# Reshaping a nanobody loop against a DUF3791 protein

An aspartate sits on a helix in the middle of this site, accepting hydrogen bonds from the backbone of a nanobody's CDR3 loop. Around it lie greasy side chains and scattered charges. The target is a DUF3791 domain-containing protein from Prevotellaceae, possibly just one domain of it.

Target sequence: MDKIRYINMCITQFGKAFGMPSDMSFNYLKEHKALDFIDECYAAEHLLSLDDAIHDMLIISRRNGGTI

Starting nanobody: DVQLVESGGGLVQPGGSLRLSCAASGRTISTYVVGWFRQAPGKAREFVVAISPSGSTRDAVSLEGRFTISRDNAKNTVYLQINSLRPEDTAVYYCASSRLRGLLRSGSELPWDYWGQGTLVTVSS

Every structure and change in binding here is computed, and none has been checked by experiment.

Numbering runs sequentially along each chain, without an antibody scheme. Residues numbered 99 and above belong to the nanobody's CDR3, while lower numbers, including that aspartate, Asp56, are the target's. Each mutant is made from the running best and compared with it, beginning with the starting nanobody.

## Valine in place of Arg99, glutamine in place of Leu100, lysine in place of Asp113

Arg99 grazes His55 and Asp56, Leu100 rests against Asp56, Ile59, Ile60 and Arg63, and Asp113 forms a salt bridge with Arg63. What happens when all three change?

Prediction: Binding is sharply diminished, and the mutant cannot be placed reliably. A polar amide among isoleucines and a lysine facing Arg63 are both plausible causes.

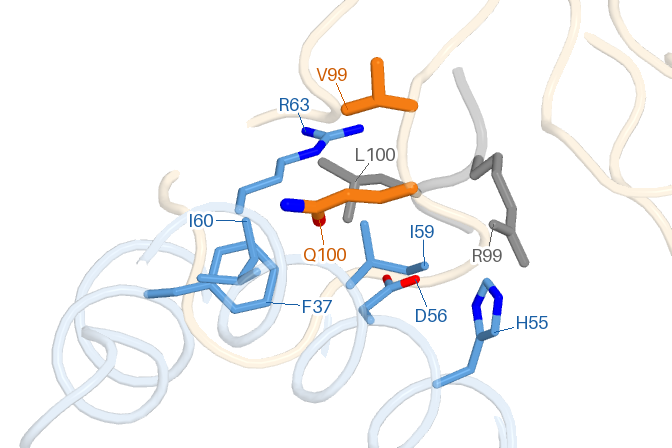
Gln100 and Val99, overlaid on the earlier pose near Asp56, Ile59 and Arg63, with old side chains gray, new ones orange and target residues blue. Here and below, any dashes link polar atoms that lie close in one sampled model; the text follows the consensus of the predictions, so the two can differ.

## Phenylalanine in place of Leu110

Leu110 lies against the target's Phe37 and Cys41. How does an aromatic ring fare there?

Prediction: The mutation is expected to diminish binding. No dependable pose emerges, so it is only an inference that the rigid ring fits less well than leucine.

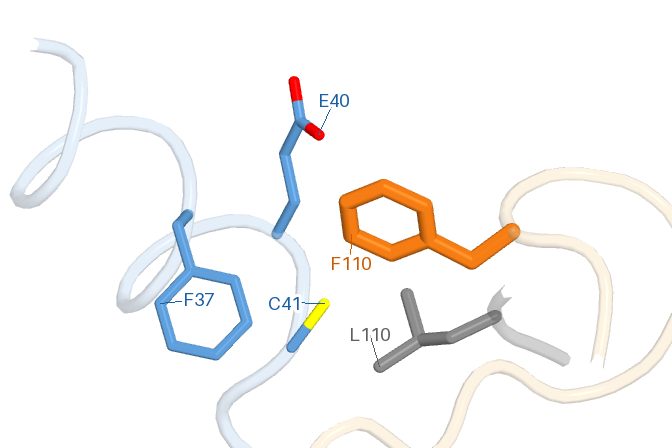
Phenylalanine in place of Leu110, near Phe37, Glu40 and Cys41.

## Histidine in place of Leu100

Leu100 covers Ile59 and Ile60, between Asp56 and Arg63. Can histidine do that job?

Prediction: This mutation alone greatly diminishes modelled binding and leaves the docking uncertain. A polar ring is probably a poor partner for the isoleucines.

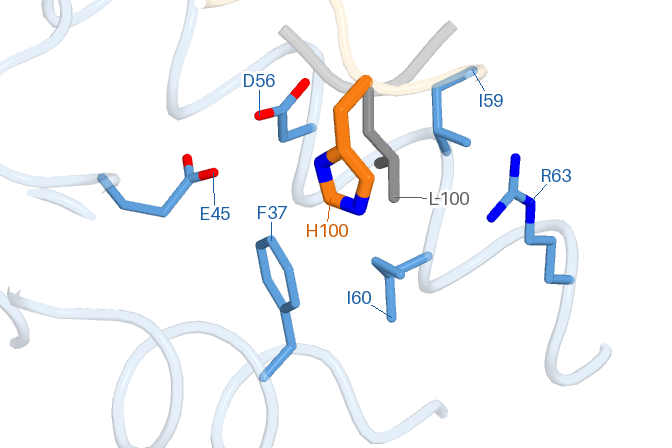
His100, overlaid on the earlier pose near Phe37, Ile59 and Ile60.

## Arginine in place of Leu100, lysine in place of Arg101, serine in place of Arg105

Next to Leu100 and its isoleucine patch, Arg101 leans on His55, forms a salt bridge with Asp52 and bonds to Asp56 through its backbone. Arg105 touches Ala44. What does rearranging the positive charges do?

Prediction: The trio is predicted to diminish binding severely, with no trustworthy pose. Putting a charge on the greasy patch may be costly, but no mutation is isolated.

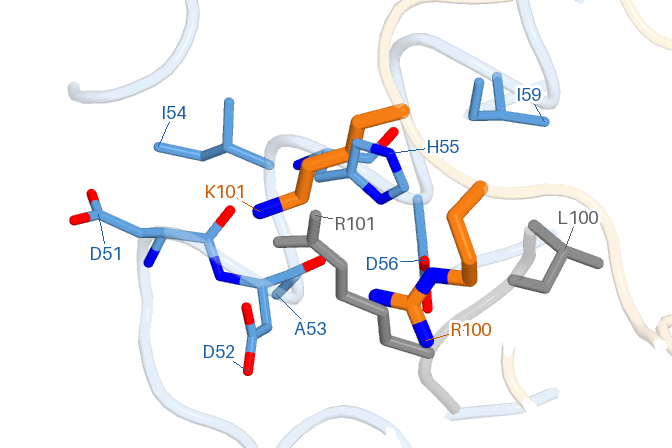
Arg100 and Lys101, overlaid on the earlier pose near Asp52, His55, Asp56 and Ile59.

## Serine in place of Arg101, tyrosine in place of Leu110, glutamine in place of Asp113

Arg101 pairs with Asp52, Leu110 meets Phe37 and Cys41, and Asp113 pairs with Arg63. How do neutral replacements compare?

Prediction: Binding is greatly diminished, and the complex has no clear arrangement. The mutant gives up its salt-bridging charges and again puts a ring at 110, and any of these could matter.

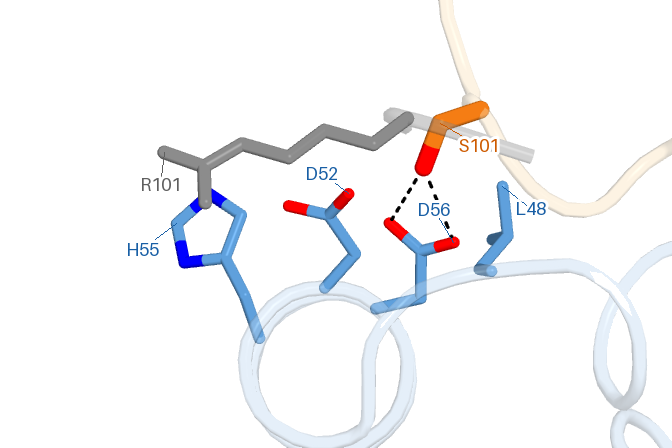
Serine in place of Arg101, near Asp52, His55 and Asp56.

## Glutamate in place of Arg99, tyrosine in place of Arg101, threonine in place of Leu103

Arg99 only brushes His55 and Asp56, Arg101 engages Asp52, His55 and Asp56, and Leu103 has no lasting target contact. What comes of this less positive loop?

Prediction: These mutations are predicted to boost binding greatly, and all three carry forward in a new running best. Glu99 forms a salt bridge with Arg63, rests on Ile59 and makes a backbone hydrogen bond to His55. Tyr101 keeps arginine's contacts apart from the salt bridge, while Thr103 stays off the target. Glu99's new contacts are a tempting explanation, though the credit belongs to the set.

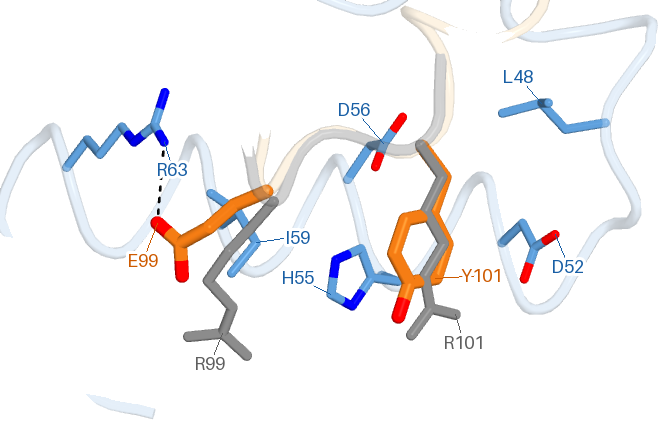
Tyr101 and Glu99, near Asp52, His55, Ile59 and Arg63.

## Lysine in place of Glu99

Glu99 now engages His55, Ile59 and Arg63. Does the sign of its charge matter?

Prediction: Reversing it sharply diminishes computed binding, and no reliable pose remains. Lysine would face repulsion from Arg63 where glutamate is attracted.

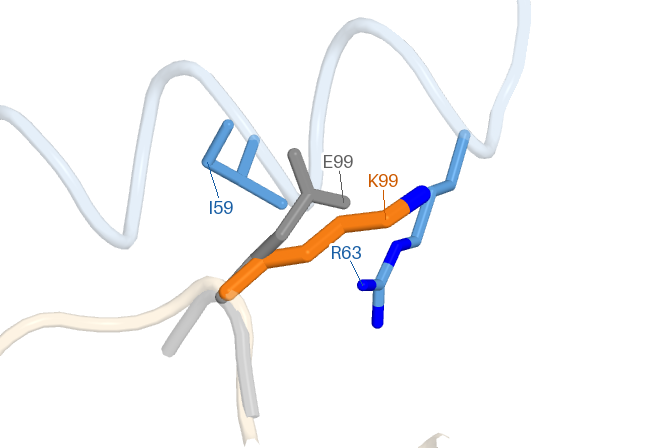
Lys99, overlaid on the earlier pose near Ile59 and Arg63.

## Glutamine in place of Glu99, proline in place of Arg105

Glu99 pairs with Arg63, and in the running best Arg105 lies across Ala44 and Leu47. What do an amide and a proline bring?

Prediction: Together they are expected to diminish binding greatly, leaving its geometry unresolved. Glutamine cannot form the salt bridge, and proline may distort the loop.

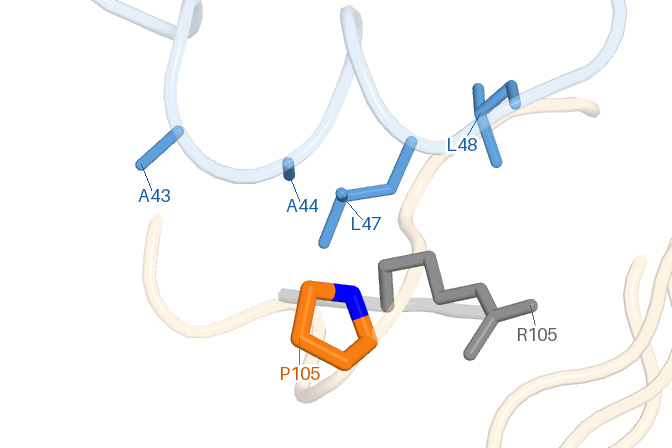
Proline in place of Arg105, near Ala44, Leu47 and Leu48.

## Lysine in place of Tyr101, threonine in place of Asp113

Tyr101 sits against Asp52 and His55, with its backbone bonded to Asp56, while Asp113 pairs with Arg63. How does this exchange play out?

Prediction: Binding is heavily diminished, with no convincing placement. Threonine forfeits the charge pair, and slender lysine may cover His55 poorly.

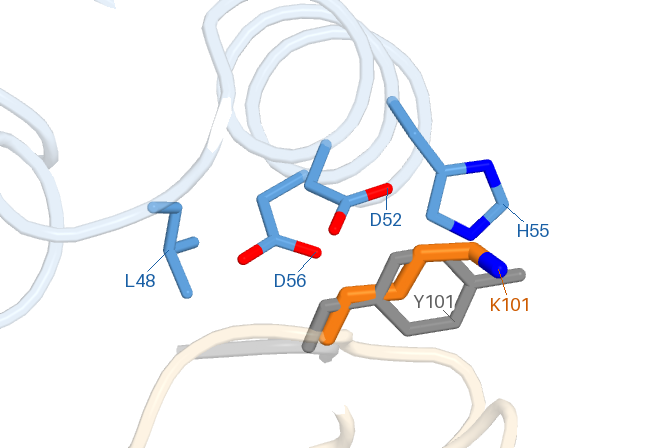
Lysine in place of Tyr101, near Asp52, His55 and Asp56.

## Serine in place of Tyr101

Tyr101 offers its ring to Asp52 and His55 and its backbone to Asp56. Is a small side chain enough?

Prediction: Serine is predicted to diminish binding sharply. It keeps the Asp52 contact and the backbone bond but no longer reaches His55, and Glu99 loses its hold on His55 and Ile59. A large side chain here seems to steady the neighboring loop.

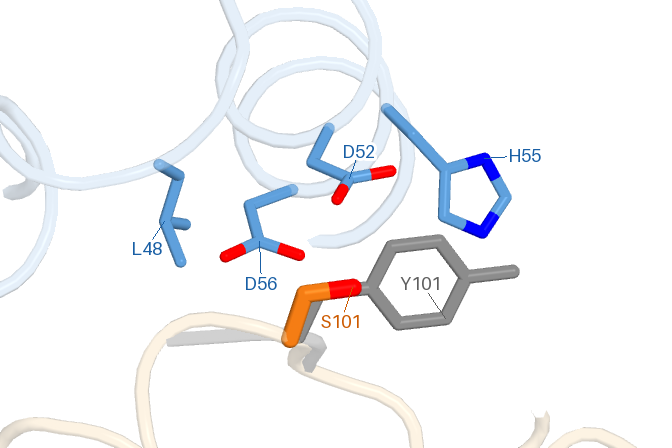
Serine in place of Tyr101, near Asp52, His55 and Asp56.

## Valine in place of Arg105, histidine in place of Ser106

Arg105 spans Ala44 and Leu47, while Ser106 just skims Ala44. What if the bulk shifts along by one residue?

Prediction: The pair diminishes modelled binding. His106 settles against Ala43 and Ala44, but Val105 reaches only Ala44. The added contact may not make up for losing Leu47.

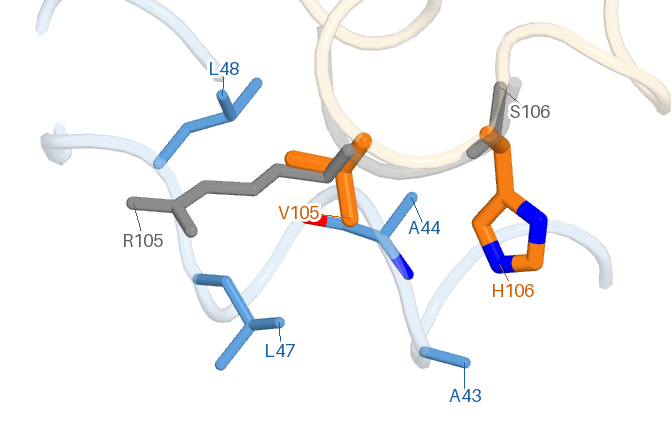
Val105 and His106, near Ala43, Ala44 and Leu47.

## Arginine in place of Tyr101

Tyr101 covers Asp52 and His55. What does restoring the original residue do?

Prediction: Binding is about unchanged, so the running best keeps tyrosine. Arginine retains those contacts and the Asp56 bond, and regains the Asp52 salt bridge. Both residues have a broad, flat group, which may matter more than charge. This also suggests that the earlier gain came mainly from Glu99, Thr103 or both.

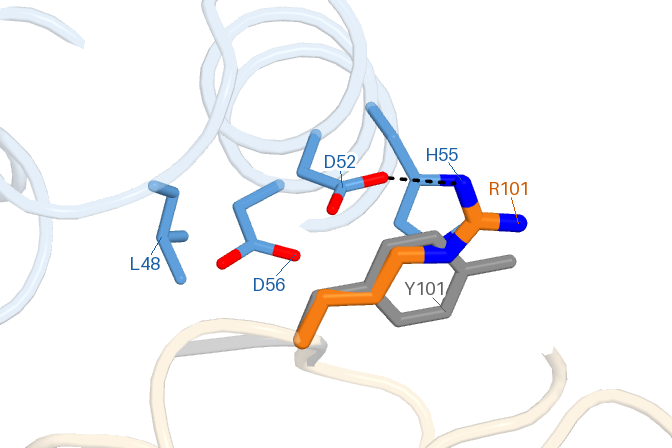
Arginine in place of Tyr101, near Asp52, His55 and Asp56.

## Isoleucine in place of Leu100

In the running best, Leu100 touches Asp56, Ile59 and Ile60. Does moving its branch point matter?

Prediction: The mutation is expected to leave binding much as it is, and leucine stays. Isoleucine keeps the same partners and adds Phe37. Either aliphatic shape appears to suit this patch.

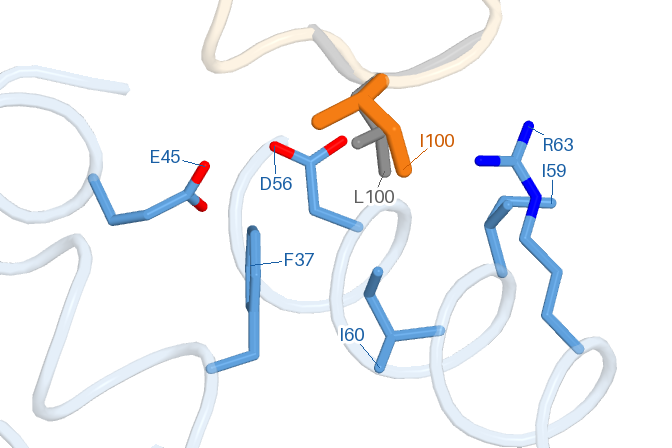
Isoleucine in place of Leu100, near Phe37, Ile59 and Ile60.

## Tyrosine in place of Arg105

Arg105 lies along Ala44 and Leu47, both nonpolar. How does a ring compare?

Prediction: Tyrosine is predicted to boost binding and joins the running best. It keeps both contacts and extends to Leu48, in a target loop, which Tyr101 now touches too. An aromatic face probably covers this greasy surface better than a flexible, charged chain.

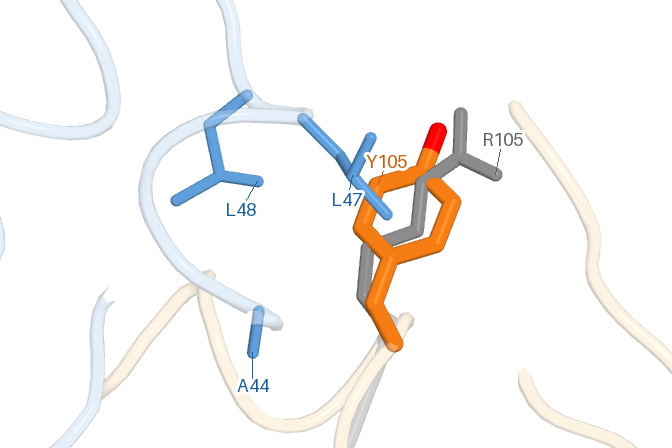
Tyrosine in place of Arg105, near Ala44, Leu47 and Leu48.

## Histidine in place of Tyr101, tryptophan in place of Gly102

Tyr101 meets Leu48, Asp52 and His55, and both it and Gly102 bond to Asp56 through the backbone. What do these two rings change?

Prediction: Computed binding is sharply diminished. The backbone bonds survive, His101 hydrogen-bonds to Asp52 and His55, and Trp102 meets Phe37, Cys41, Ala44 and Glu45. However, position 101 loses Leu48 and Leu110 loses Cys41. Tryptophan may crowd the loop, though histidine could share the blame.

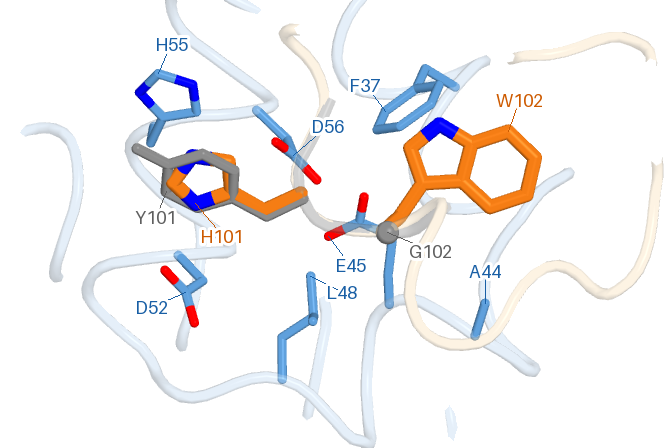
His101 and Trp102, near Phe37, Glu45, Asp52 and His55.

## Lysine in place of Tyr105, glycine in place of Asp113

Tyr105 covers Ala44, Leu47 and Leu48, and Asp113 pairs with Arg63. Can more flexible residues stand in?

Prediction: The mutations are predicted to diminish binding greatly. Gly113 leaves the target, Lys105 keeps only Ala44 and Leu47, Tyr101 slips off Leu48, and Leu110 parts from Cys41. Both the lost salt bridge and the looser packing probably contribute.

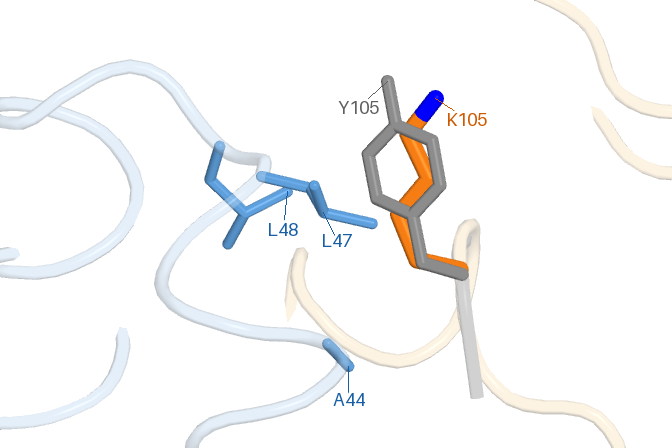
Lysine in place of Tyr105, near Ala44, Leu47 and Leu48.

## Threonine in place of Gly102, arginine in place of Tyr105

Gly102 contributes only its backbone bond to Asp56, while Tyr105 spans Ala44, Leu47 and Leu48. What is the net effect of changing both?

Prediction: Binding stays roughly level, and neither mutation is kept. Thr102 holds on to Asp56, touches Phe37 and hydrogen-bonds to Glu45, and Leu100 also reaches Phe37. Positions 101 and 105 both lose Leu48. Since arginine fared worse than tyrosine at 105 earlier, threonine may be offsetting a loss.

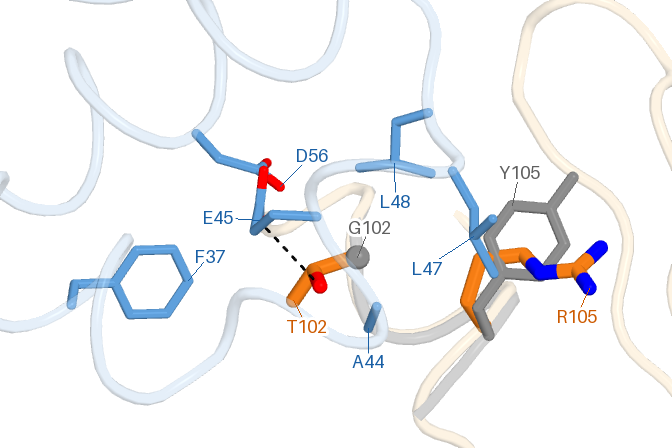
Thr102 and Arg105, near Phe37, Glu45, Leu47 and Leu48.

## Valine in place of Gly102, alanine in place of Ser108

Gly102 bonds to Asp56, and Ser108 makes no persistent target contact. What do two small nonpolar side chains do?

Prediction: They are expected to boost binding, and both enter the running best. Val102 keeps the backbone bond and nestles among Phe37, Ala44, Glu45 and Leu48, while Leu100 gains Phe37. Ala108 stays off the target. Valine probably fills space that glycine leaves empty, although it is not tested alone.

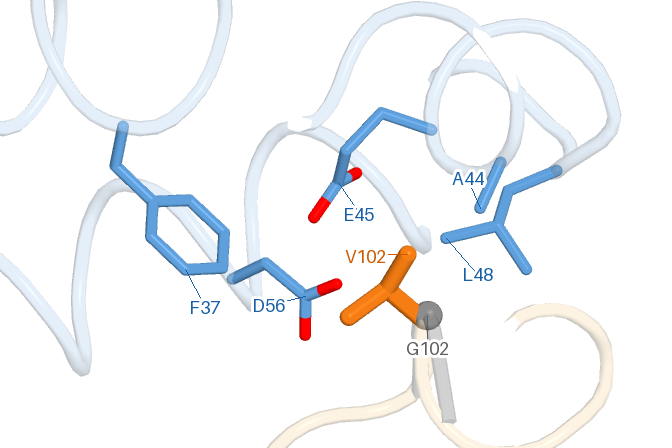
Valine in place of Gly102, near Phe37, Ala44, Glu45 and Leu48.

## Glutamate in place of Leu100

Leu100 now touches Phe37, Asp56, Ile59 and Ile60, with Arg63 nearby. How does an acid fare here?

Prediction: Modelled binding is severely diminished, and the mutant finds no dependable pose. Burying a carboxylate among greasy residues and beside Asp56 is probably too costly.

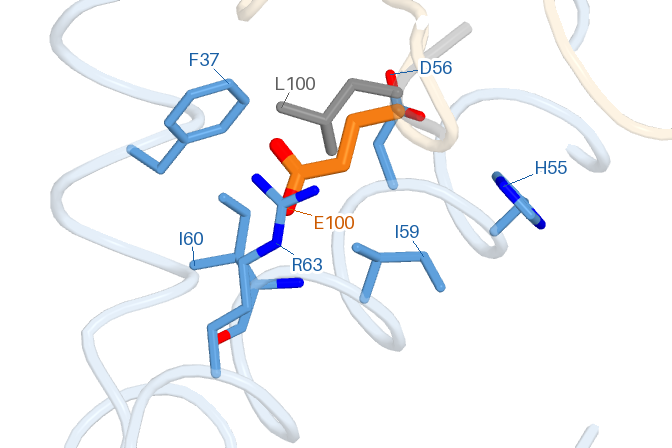
Glu100, overlaid on the earlier pose near Phe37, Asp56, Ile59 and Ile60.

## What this target wants

The best design overall carries Glu99, Tyr101, Val102, Thr103, Tyr105 and Ala108. It is predicted to bind far better than the starting nanobody, with a confidently modelled interface.

Final nanobody: DVQLVESGGGLVQPGGSLRLSCAASGRTISTYVVGWFRQAPGKAREFVVAISPSGSTRDAVSLEGRFTISRDNAKNTVYLQINSLRPEDTAVYYCASSELYVTLYSGAELPWDYWGQGTLVTVSS

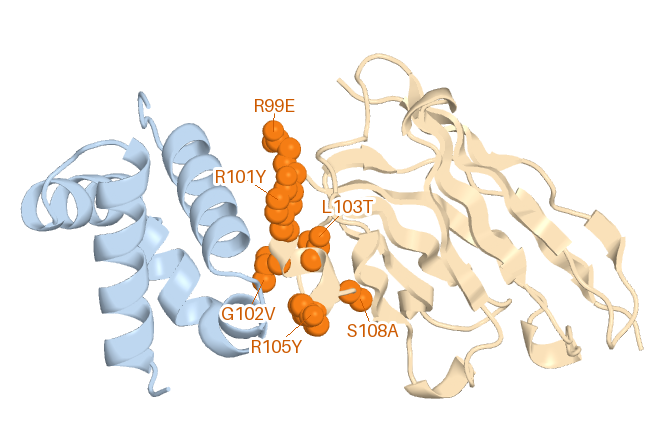
The final complex, with the target pale blue, the nanobody pale orange and side chains that differ from the start as orange spheres.

The predictions favor a loop that keeps the backbone of positions 101 and 102 bonded to Asp56, with close packing around it. Position 100 needs an aliphatic residue, leucine or isoleucine, against Phe37, Ile59 and Ile60. Position 101 does best with tyrosine or arginine over Asp52 and His55. A compact branched residue such as valine appears to suit 102, tyrosine at 105 covers Ala44, Leu47 and Leu48, and leucine at 110 fits against Phe37 and Cys41.

They also favor acids facing Arg63, at 99 and 113, although Asp113 is only ever changed alongside other residues.

The modelled results argue against polar or charged residues at 100, lysine at 99, a tiny side chain at 101 and aromatic rings at 110. Tryptophan at 102 is suspect too, since its extra contacts come in a mutant predicted to bind far more weakly.